Designing a minibinder against a transketolase C-terminal domain-containing protein

The target is a transketolase C-terminal domain-containing protein from Bacillaceae.

Target sequence: MQLNDINLENHNYTLQKKYEEIKQNEARFDTYRTEDAEYFVVAYGTVSRICKNVIDAARKQGIKVGMIRPITLWPFPEQPFVEYRELAKSFLTVEMNTGQMVEDVRLAVNGRAPVSFFGRTGGVIPSQSEILEAIINLAGGEQ

Starting minibinder sequence: QKVYASKDYIIIYLDDDGNYIPFDIKKNKKRYHKVYDKDGYLVAIVARLSDTVFVFTIFDKDGNIVNVYEIDVNDYDQ

The predicted pose of the binder on its target:
């Protein structure tokens, strides 16, 4: 009884550790122009493809913005946020919903930098002009 | 597309049909300026990087970026 109970508890800790390692190893992301970025757009799917051109335009305006593109949403790729949160001035999620991924980003950033949200609903794809305006506002909105 | 620039004005011709963006440098002192066409569509965002350097981001009516101009007025009119 006691020996079997101790072995079961140790087995459960081993399984939990294994699940955490699998979770970390299966999370996938890539990045665009993040090596010198001060601001980070976070986007996936269709939206992420249009954000690259907008980032290039924003950089020509003097905004050091890059993109973190989660490939998996579960497990969520926390690593790039843990790495960048101490250096980032702000994060902006761009989504086609009312704010779903922004919650995962806020958890990973853990209050170390501001996290903002821009989204469109009803299947509407955010336009490049709307995303550029959002990036300008993120960088201080010098209107 | 053709660009004309001086210390007072920048003009960007969008096509051969006479569509253009006028920008009065002395009147528009803010860091960012929005330019709308006669129908109310956003045509450009202009970033003032200095008294002489401007970046125009040009949009079509669907909001797609179609051109970006980096303009130093000192390169145009002496």
């Amino acid at each position: 009884m006691q020996l079997n109970d101790i072995n079961l508890e140790n087995h459960n800790y081993t399984l939990q550790k294994k699940y955490e390692e699998i979770k970390q190893n299966e999370a996938r992301f890539d990045t665009y122009r993040t090596e010198d970025a001060e601001y980070f757009v976070v986007a996936y799917g269709t939206v992420s493809r249009i954000c690259k051109n907008v980032i290039d335009a924003a950089r020509k305006q003097g905004i050091k913005v890059g993109m973190i593109r989660p490939i998996t949403l579960w497990p969520f790729p926390e690593q790039p946020f843990v790495e960048y949160r101490e250096l980032a001035k702000s994060f902006l999620t761009v989504e086609m919903n009312t704010g779903q991924m922004v919650e995962d980003v806020r958890l990973a950033v853990n209050g170390r930098a501001p996290v903002s949200f821009f989204g469109r609903t009803g299947g509407v794809i955010p336009s490049q002009s709307e995303i550029l305006e959002a990036i300008i506002n993120l960088a201080g909105g010098e209107q | 597309q053709k660009v004309y620039a001086s210390k007072d004005y920048i003009i960007i011709y969008l096509d051969d049909d006479g569509n253009y963006i006028p920008f009065d440098i002395k009147k528009n002192k803010k860091r960012y300026h929005k330019v709308y066409d006669k129908d109310g569509y956003l045509v450009a965002i202009v970033a003032r990087l200095s008294d002489t350097v401007f970046v125009f981001t040009i949009f079509d009516k669907d909001g797609n970026i179609v051109n970006v101009y980096e303009i130093d007025v000192n390169d145009y009119d002496q």

All structures and binding effects described here are computed predictions, with none measured in an experiment.

The first mutant changes V to N at position 55 of the binder. Owing to this change, the modelled complex weakens sharply. V55, on strand 6, rests against the target's K60, and with asparagine there the binder has no reliable placement. Lysine has a long hydrocarbon stem, which probably suits valine better than a polar amide. The starting design remains the current lead.

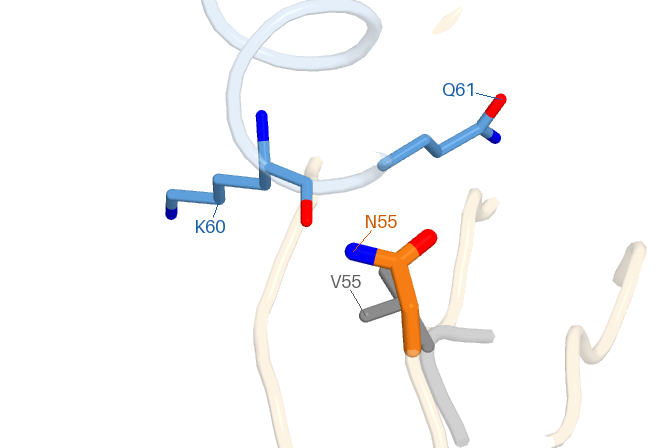
V to N at position 55, overlaid on the earlier pose, with the old side chain in gray, the new one in orange and target residues K60 and Q61 in blue. These views use one predicted model apiece and draw its polar contacts as dashes; the text goes by what most predictions agree on, which may be fewer bonds.

Next come Y to K at position 32 and V to F at position 55. Per the model, the pair probably lowers affinity a great deal. In the current lead, Y32 on strand 4 lies against target I136, and V55 against target K60. The mutant's position is uncertain. Lysine may be a poor partner for isoleucine, or phenylalanine too bulky for valine's place, but the effects cannot be separated.

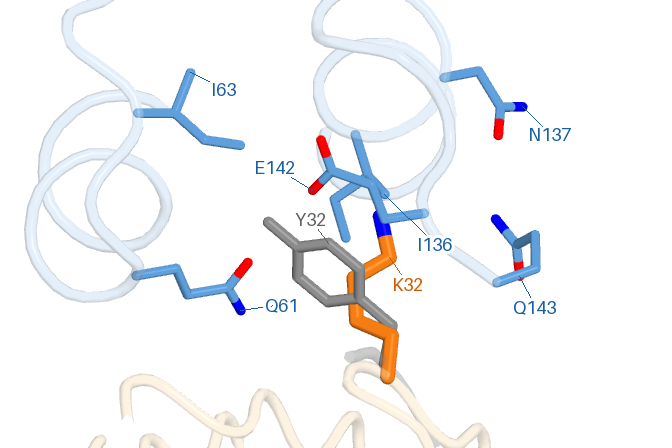
Y to K at position 32, overlaid on the earlier pose, with target Q61, I63, I136, N137, E142 and Q143.

With R to H at position 31, predicted binding worsens greatly. The binder's loop residue R31 donates a hydrogen bond to the backbone of target Q61 and leans on target E142. Histidine is shorter and usually uncharged, so it may fail to reach that backbone, though there is no dependable pose to confirm this.

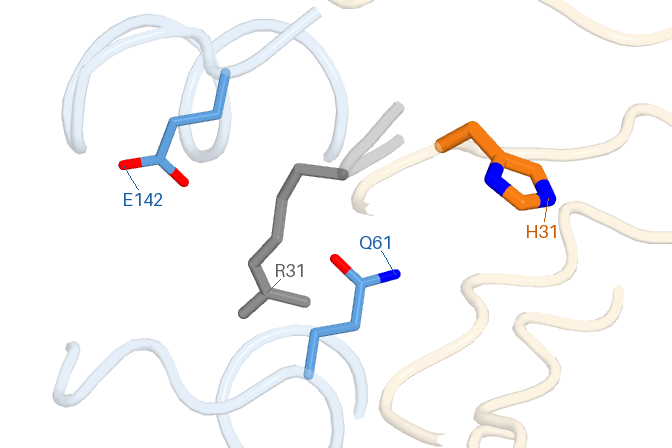
R to H at position 31, overlaid on the earlier pose, with target Q61 and E142.

When F to Y at position 59 and V to G at position 68 enter the current lead, predicted binding is much weakened. F59 on strand 6 sits against target S129, and V68 on strand 7 against target K60. The mutant docks in no clear way. Tyrosine adds a hydroxyl that may not fit, while glycine removes a side chain and tends to destabilize strands. Either could be responsible.

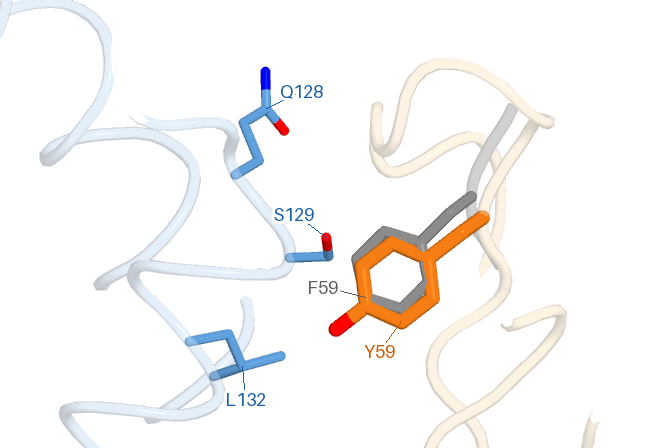
F to Y at position 59, with target Q128, S129 and L132.

Introducing D to K at position 16 greatly increases the binder's predicted affinity. This loop position has no lasting contact with the target as either residue, so contacts do not explain the gain. Reversing the charge might help the binder's own fold or its longer-range electrostatics. This mutant becomes the current lead, and K16 is carried forward.

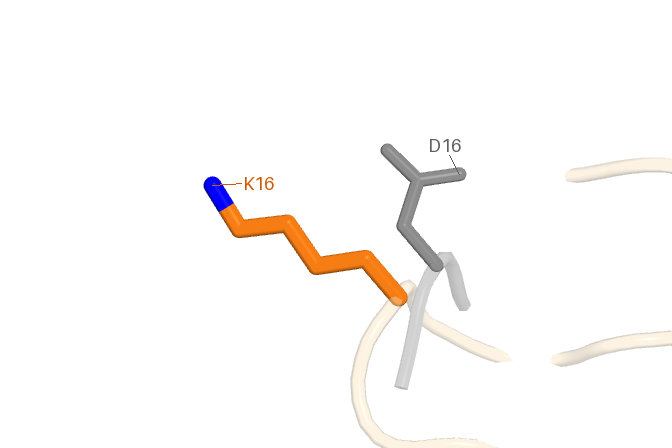
D to K at position 16, with no target residue close enough to draw.

The next mutant combines F to L at position 59 with E to L at position 70. Owing to these changes, the complex is predicted to weaken severely. In the current lead, F59 covers target S129 and L132, while E70 on strand 7 only grazes target K60. No trustworthy pose emerges for the mutant. Losing the broad aromatic ring is a plausible cause, although the second change may contribute.

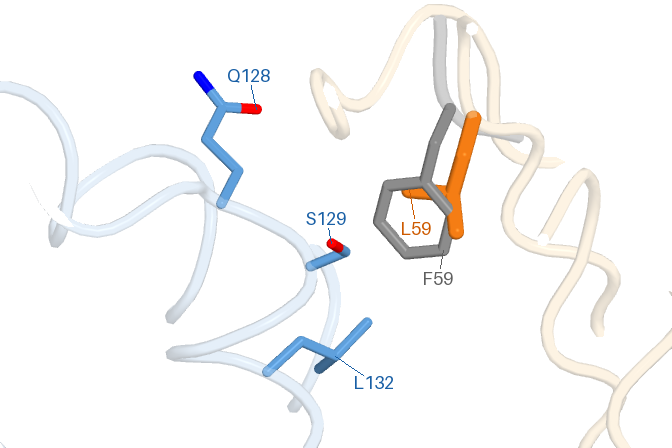
F to L at position 59, with target Q128, S129 and L132.

Per the model, I to N at position 65 together with E to D at position 70 probably cuts affinity substantially. The binder's loop residue I65 nestles against target V54 and Q128. Asparagine keeps the backbone hydrogen bond to Q128 but loses that packing, and the shorter D70 has no steady contact with target K60. A new backbone hydrogen bond between binder I45 and target Q61 evidently does not compensate. Hydrophobic contact at position 65 may be what is missing.

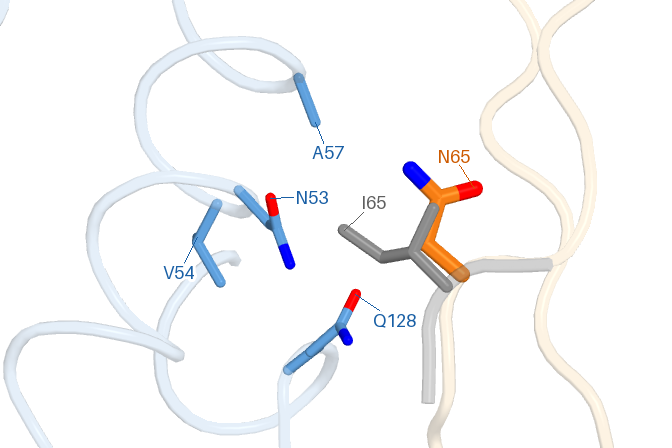
I to N at position 65, with target N53, V54, A57 and Q128.

When R to P at position 31 is introduced into the current lead, modelled binding is far weaker. Proline cannot donate the hydrogen bond that R31 makes to the backbone of target Q61, and it also constrains the loop. Either effect could explain why the binder no longer has a well-defined placement.

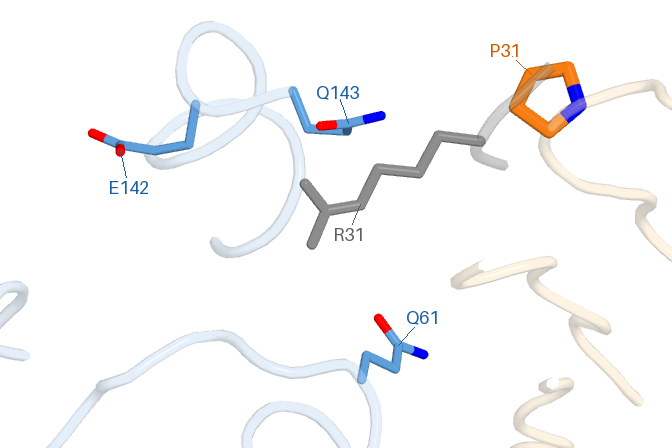
R to P at position 31, overlaid on the earlier pose, with target Q61, E142 and Q143.

Introducing K to E at position 34 sharply decreases predicted affinity. K34, on the binder's strand 4, lies along target E133 and forms a salt bridge with it. The mutant's pose is unresolved, but a glutamate here would be expected to turn that attraction into repulsion.

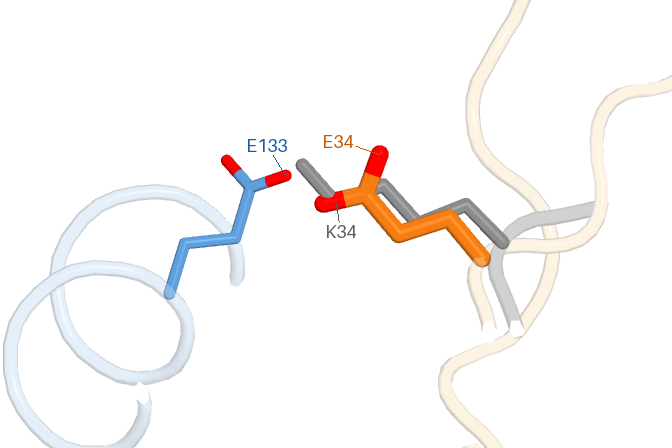
K to E at position 34, with target E133.

Owing to a change of R to L at position 31, the computed complex weakens greatly. Leucine offers hydrocarbon bulk but no side-chain donor for the backbone of target Q61, and no convincing pose is found. With histidine, proline and leucine all faring badly, this loop position seems to need arginine's combination of reach and hydrogen bonding, and perhaps its charge.

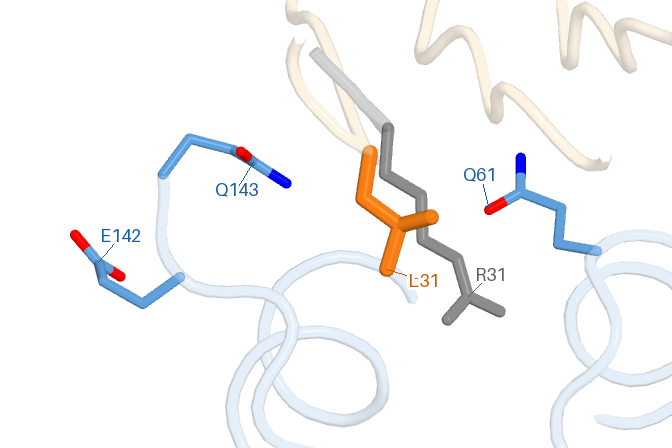
R to L at position 31, with target Q61, E142 and Q143.

Another mutant pairs K to Q at position 34 with N to Q at position 64. Per the model, this probably lowers affinity by a wide margin. Binder Q34 hydrogen-bonds to target Q143, giving up the packing and salt bridge with target E133. In the binder's loop, N64 brushes target Q128, and Q64 just as lightly touches target S127 and Q128. Binder I65 also loses contact with target V54. A neutral hydrogen bond may be a poor trade for the charge pair, though the loop could share the blame.

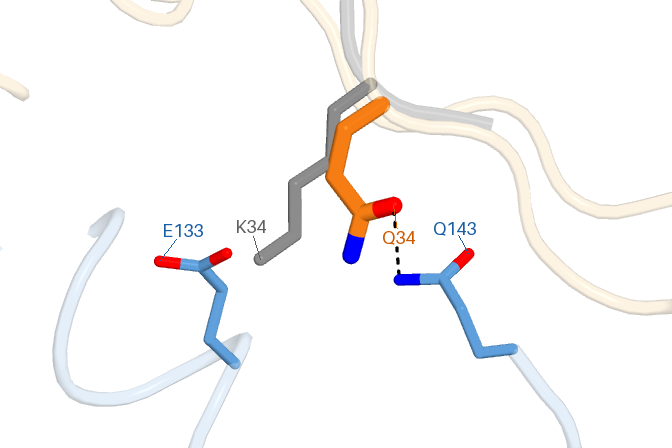
K to Q at position 34, with target E133 and Q143.

With E to Q at position 70, predicted binding holds about level. Both side chains only skim target K60, which suggests that the negative charge contributes little here. Binder V55 picks up contact with target Q61 without evident benefit, and the current lead keeps E70.

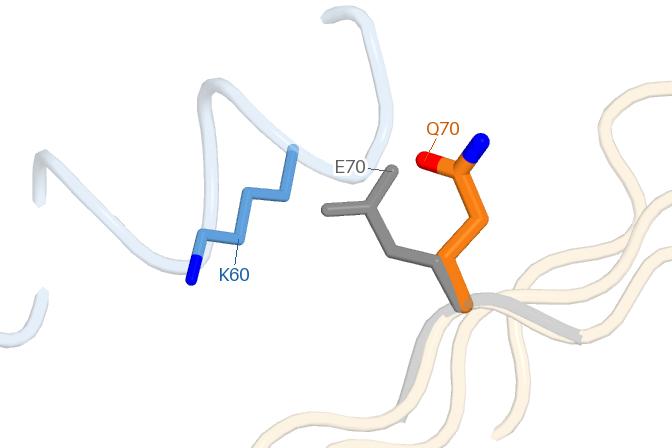
E to Q at position 70, with target K60.

When K to Y at position 34 goes into the current lead, binding is predicted to be greatly weakened. Tyrosine cannot reproduce lysine's salt bridge to target E133, and the binder's placement becomes doubtful. Acidic, amide and aromatic replacements all lack the positive charge, making its loss the simplest shared explanation.

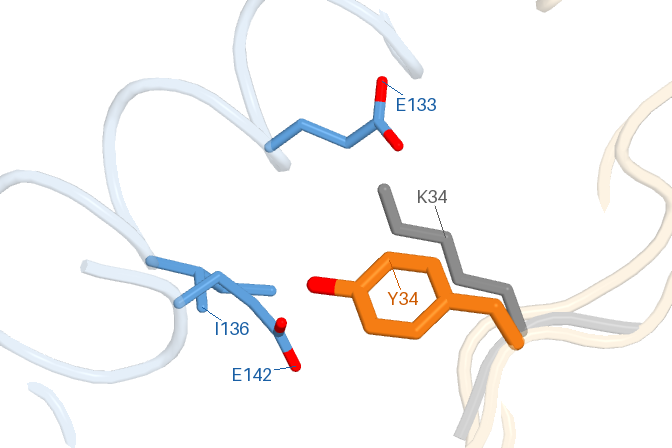
K to Y at position 34, with target E133, I136 and E142.

Introducing I to E at position 45 and V to S at position 68 decreases expected affinity steeply. I45, on strand 5, presses against the target's hydrophobic L132 and I136, while V68 meets target K60. The mutant has no settled pose. Burying a carboxylate against that patch is likely costly, and serine offers less packing surface than valine, but neither change is tested alone.

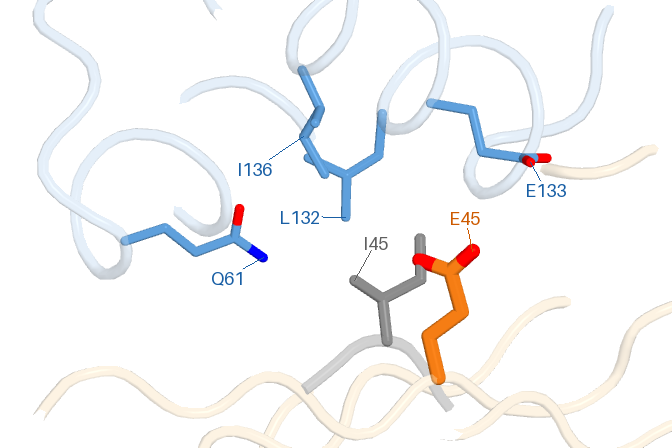
I to E at position 45, overlaid on the earlier pose, with target Q61, L132, E133 and I136.

Next are F to W at position 59 and G to A at position 63. Owing to the pair, the modelled complex becomes far weaker. F59 fits against target S129 and L132, and the loop residue G63 hydrogen-bonds backbone to backbone with target Q128 and S129. The mutant cannot be placed with confidence. Both changes add bulk where the chains come close, and alanine may also resist a backbone shape that glycine adopts easily.

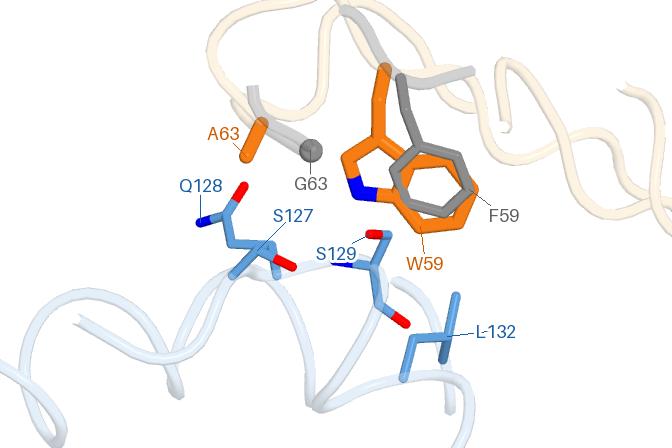
G to A at position 63 and F to W at position 59, overlaid on the earlier pose, with target S127, Q128, S129 and L132.

Per the model, V to E at position 53 with N to R at position 64 probably boosts affinity. Position 53, on strand 6, has no persistent target contact before or after, and R64 touches target Q128 as lightly as N64 does. Binder V55 gains packing against target Q61, but that also occurs with E to Q at position 70, without benefit. The contacts therefore leave the gain unexplained. Both changes join K16 in the current lead.

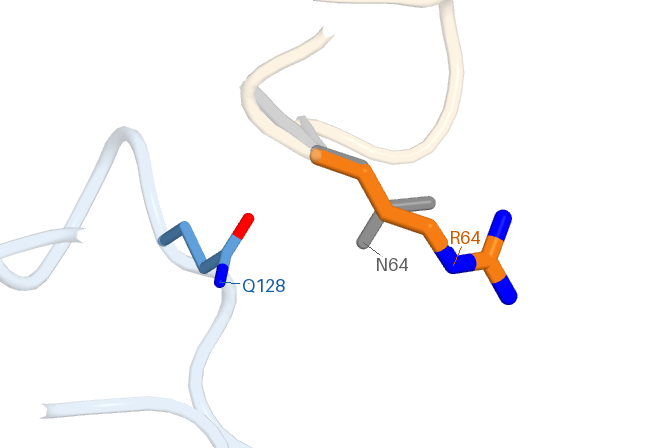
N to R at position 64, with target Q128.

With D to L at position 77, computed binding stays about the same. Neither residue at this loop position near the binder's C terminus engages the target steadily, which may be why trading a charge for a hydrophobic group matters so little. The current lead keeps D77.

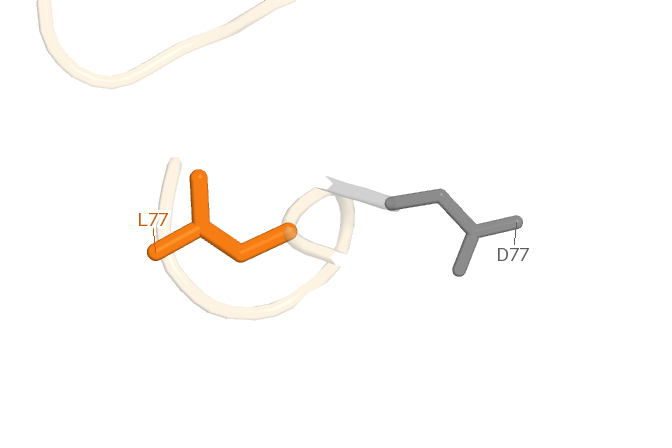
D to L at position 77, with no target residue close enough to draw.

When D to Q at position 17 and T to V at position 57 are introduced into the current lead, predicted binding is weakened. Loop position 17 has no stable target contact either way. On strand 6, T57 hydrogen-bonds to target Q61 and touches target L132. Valine, similar in shape but lacking the hydroxyl, loses that bond and packs against target A57, Q61 and L132. Binder I45 and V55 gain backbone hydrogen bonds to Q61, while V68 loses contact with target K60. The new contacts may not repay the lost ones.

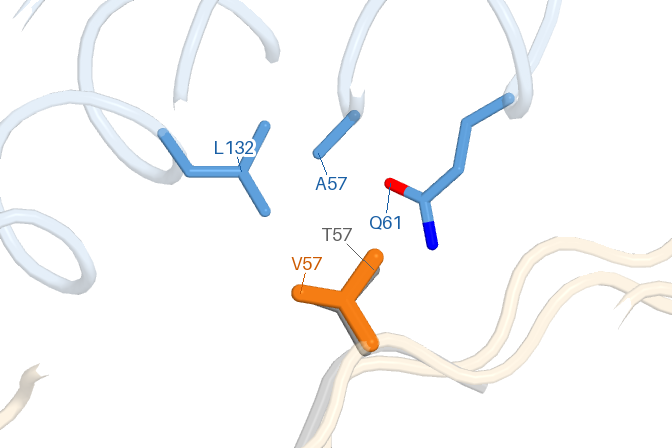
T to V at position 57, with target A57, Q61 and L132.

Introducing F to Y at position 23 alongside T to V at position 57 decreases predicted affinity. Position 23, on strand 3, makes no steady target contact with either ring. V57 again trades the hydrogen bond for packing, with the same shifts at I45, V55 and V68, and binder Y32 now also meets target Q61. Two similar results point to threonine's hydroxyl as useful, although valine is never tested alone. The current lead stands.

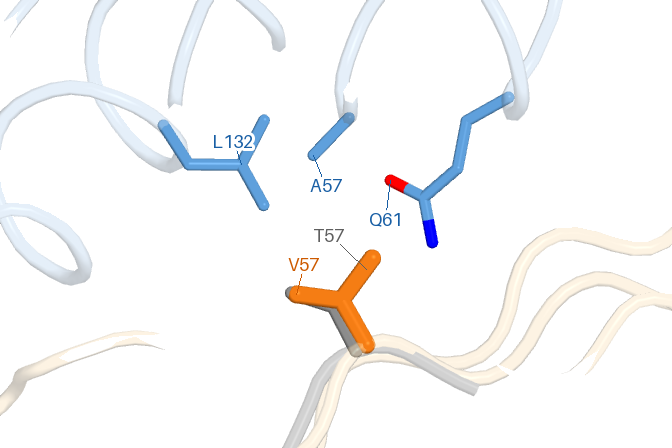
T to V at position 57 in this mutant, with target A57, Q61 and L132.

The best design overall carries D to K at position 16, V to E at position 53 and N to R at position 64. It is predicted to bind far better than the start, with a confidently modelled interface.

Final sequence: QKVYASKDYIIIYLDKDGNYIPFDIKKNKKRYHKVYDKDGYLVAIVARLSDTEFVFTIFDKDGRIVNVYEIDVNDYDQ

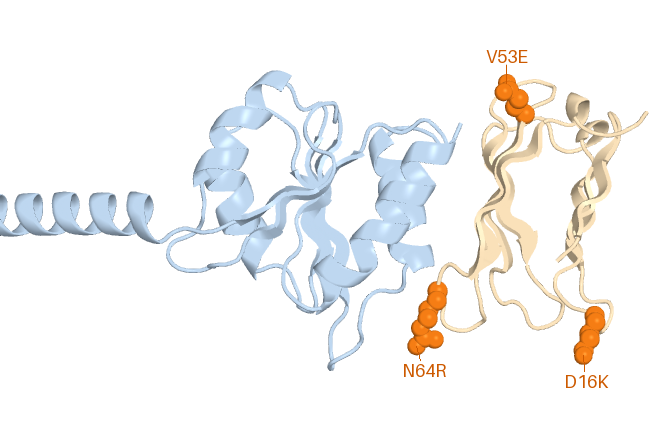
The whole final complex, with the target in pale blue, the binder in pale orange and the side chains that differ from the start as orange spheres.

Against this target, the predictions favor a binder that lays hydrophobic side chains against the target's helices. Binder Y32, I45 and F59 cover target L132 and I136, V55 and V68 meet target K60, A47 and L49 rest on target Q61, and I65 reaches target V54 and Q128. Around these, the favored polar contacts are arginine at 31 for the backbone of target Q61, lysine at 34 for target E133, and probably threonine at 57 for Q61. Glycine at 63 supplies backbone pairing with target Q128 and S129.

The predictions argue against replacing R31, removing the positive charge at 34 or putting a polar residue such as asparagine at 55. Paired changes also caution against polar residues at 45 and 65, a smaller side chain at 68, resizing F59 or enlarging G63. Glutamine at 70 and leucine at 77 are tolerated. The predicted gains come from lysine at 16 and from glutamate at 53 paired with arginine at 64, so the favored approach is to preserve the central contacts and explore charged residues at the rim of the interface and beyond it.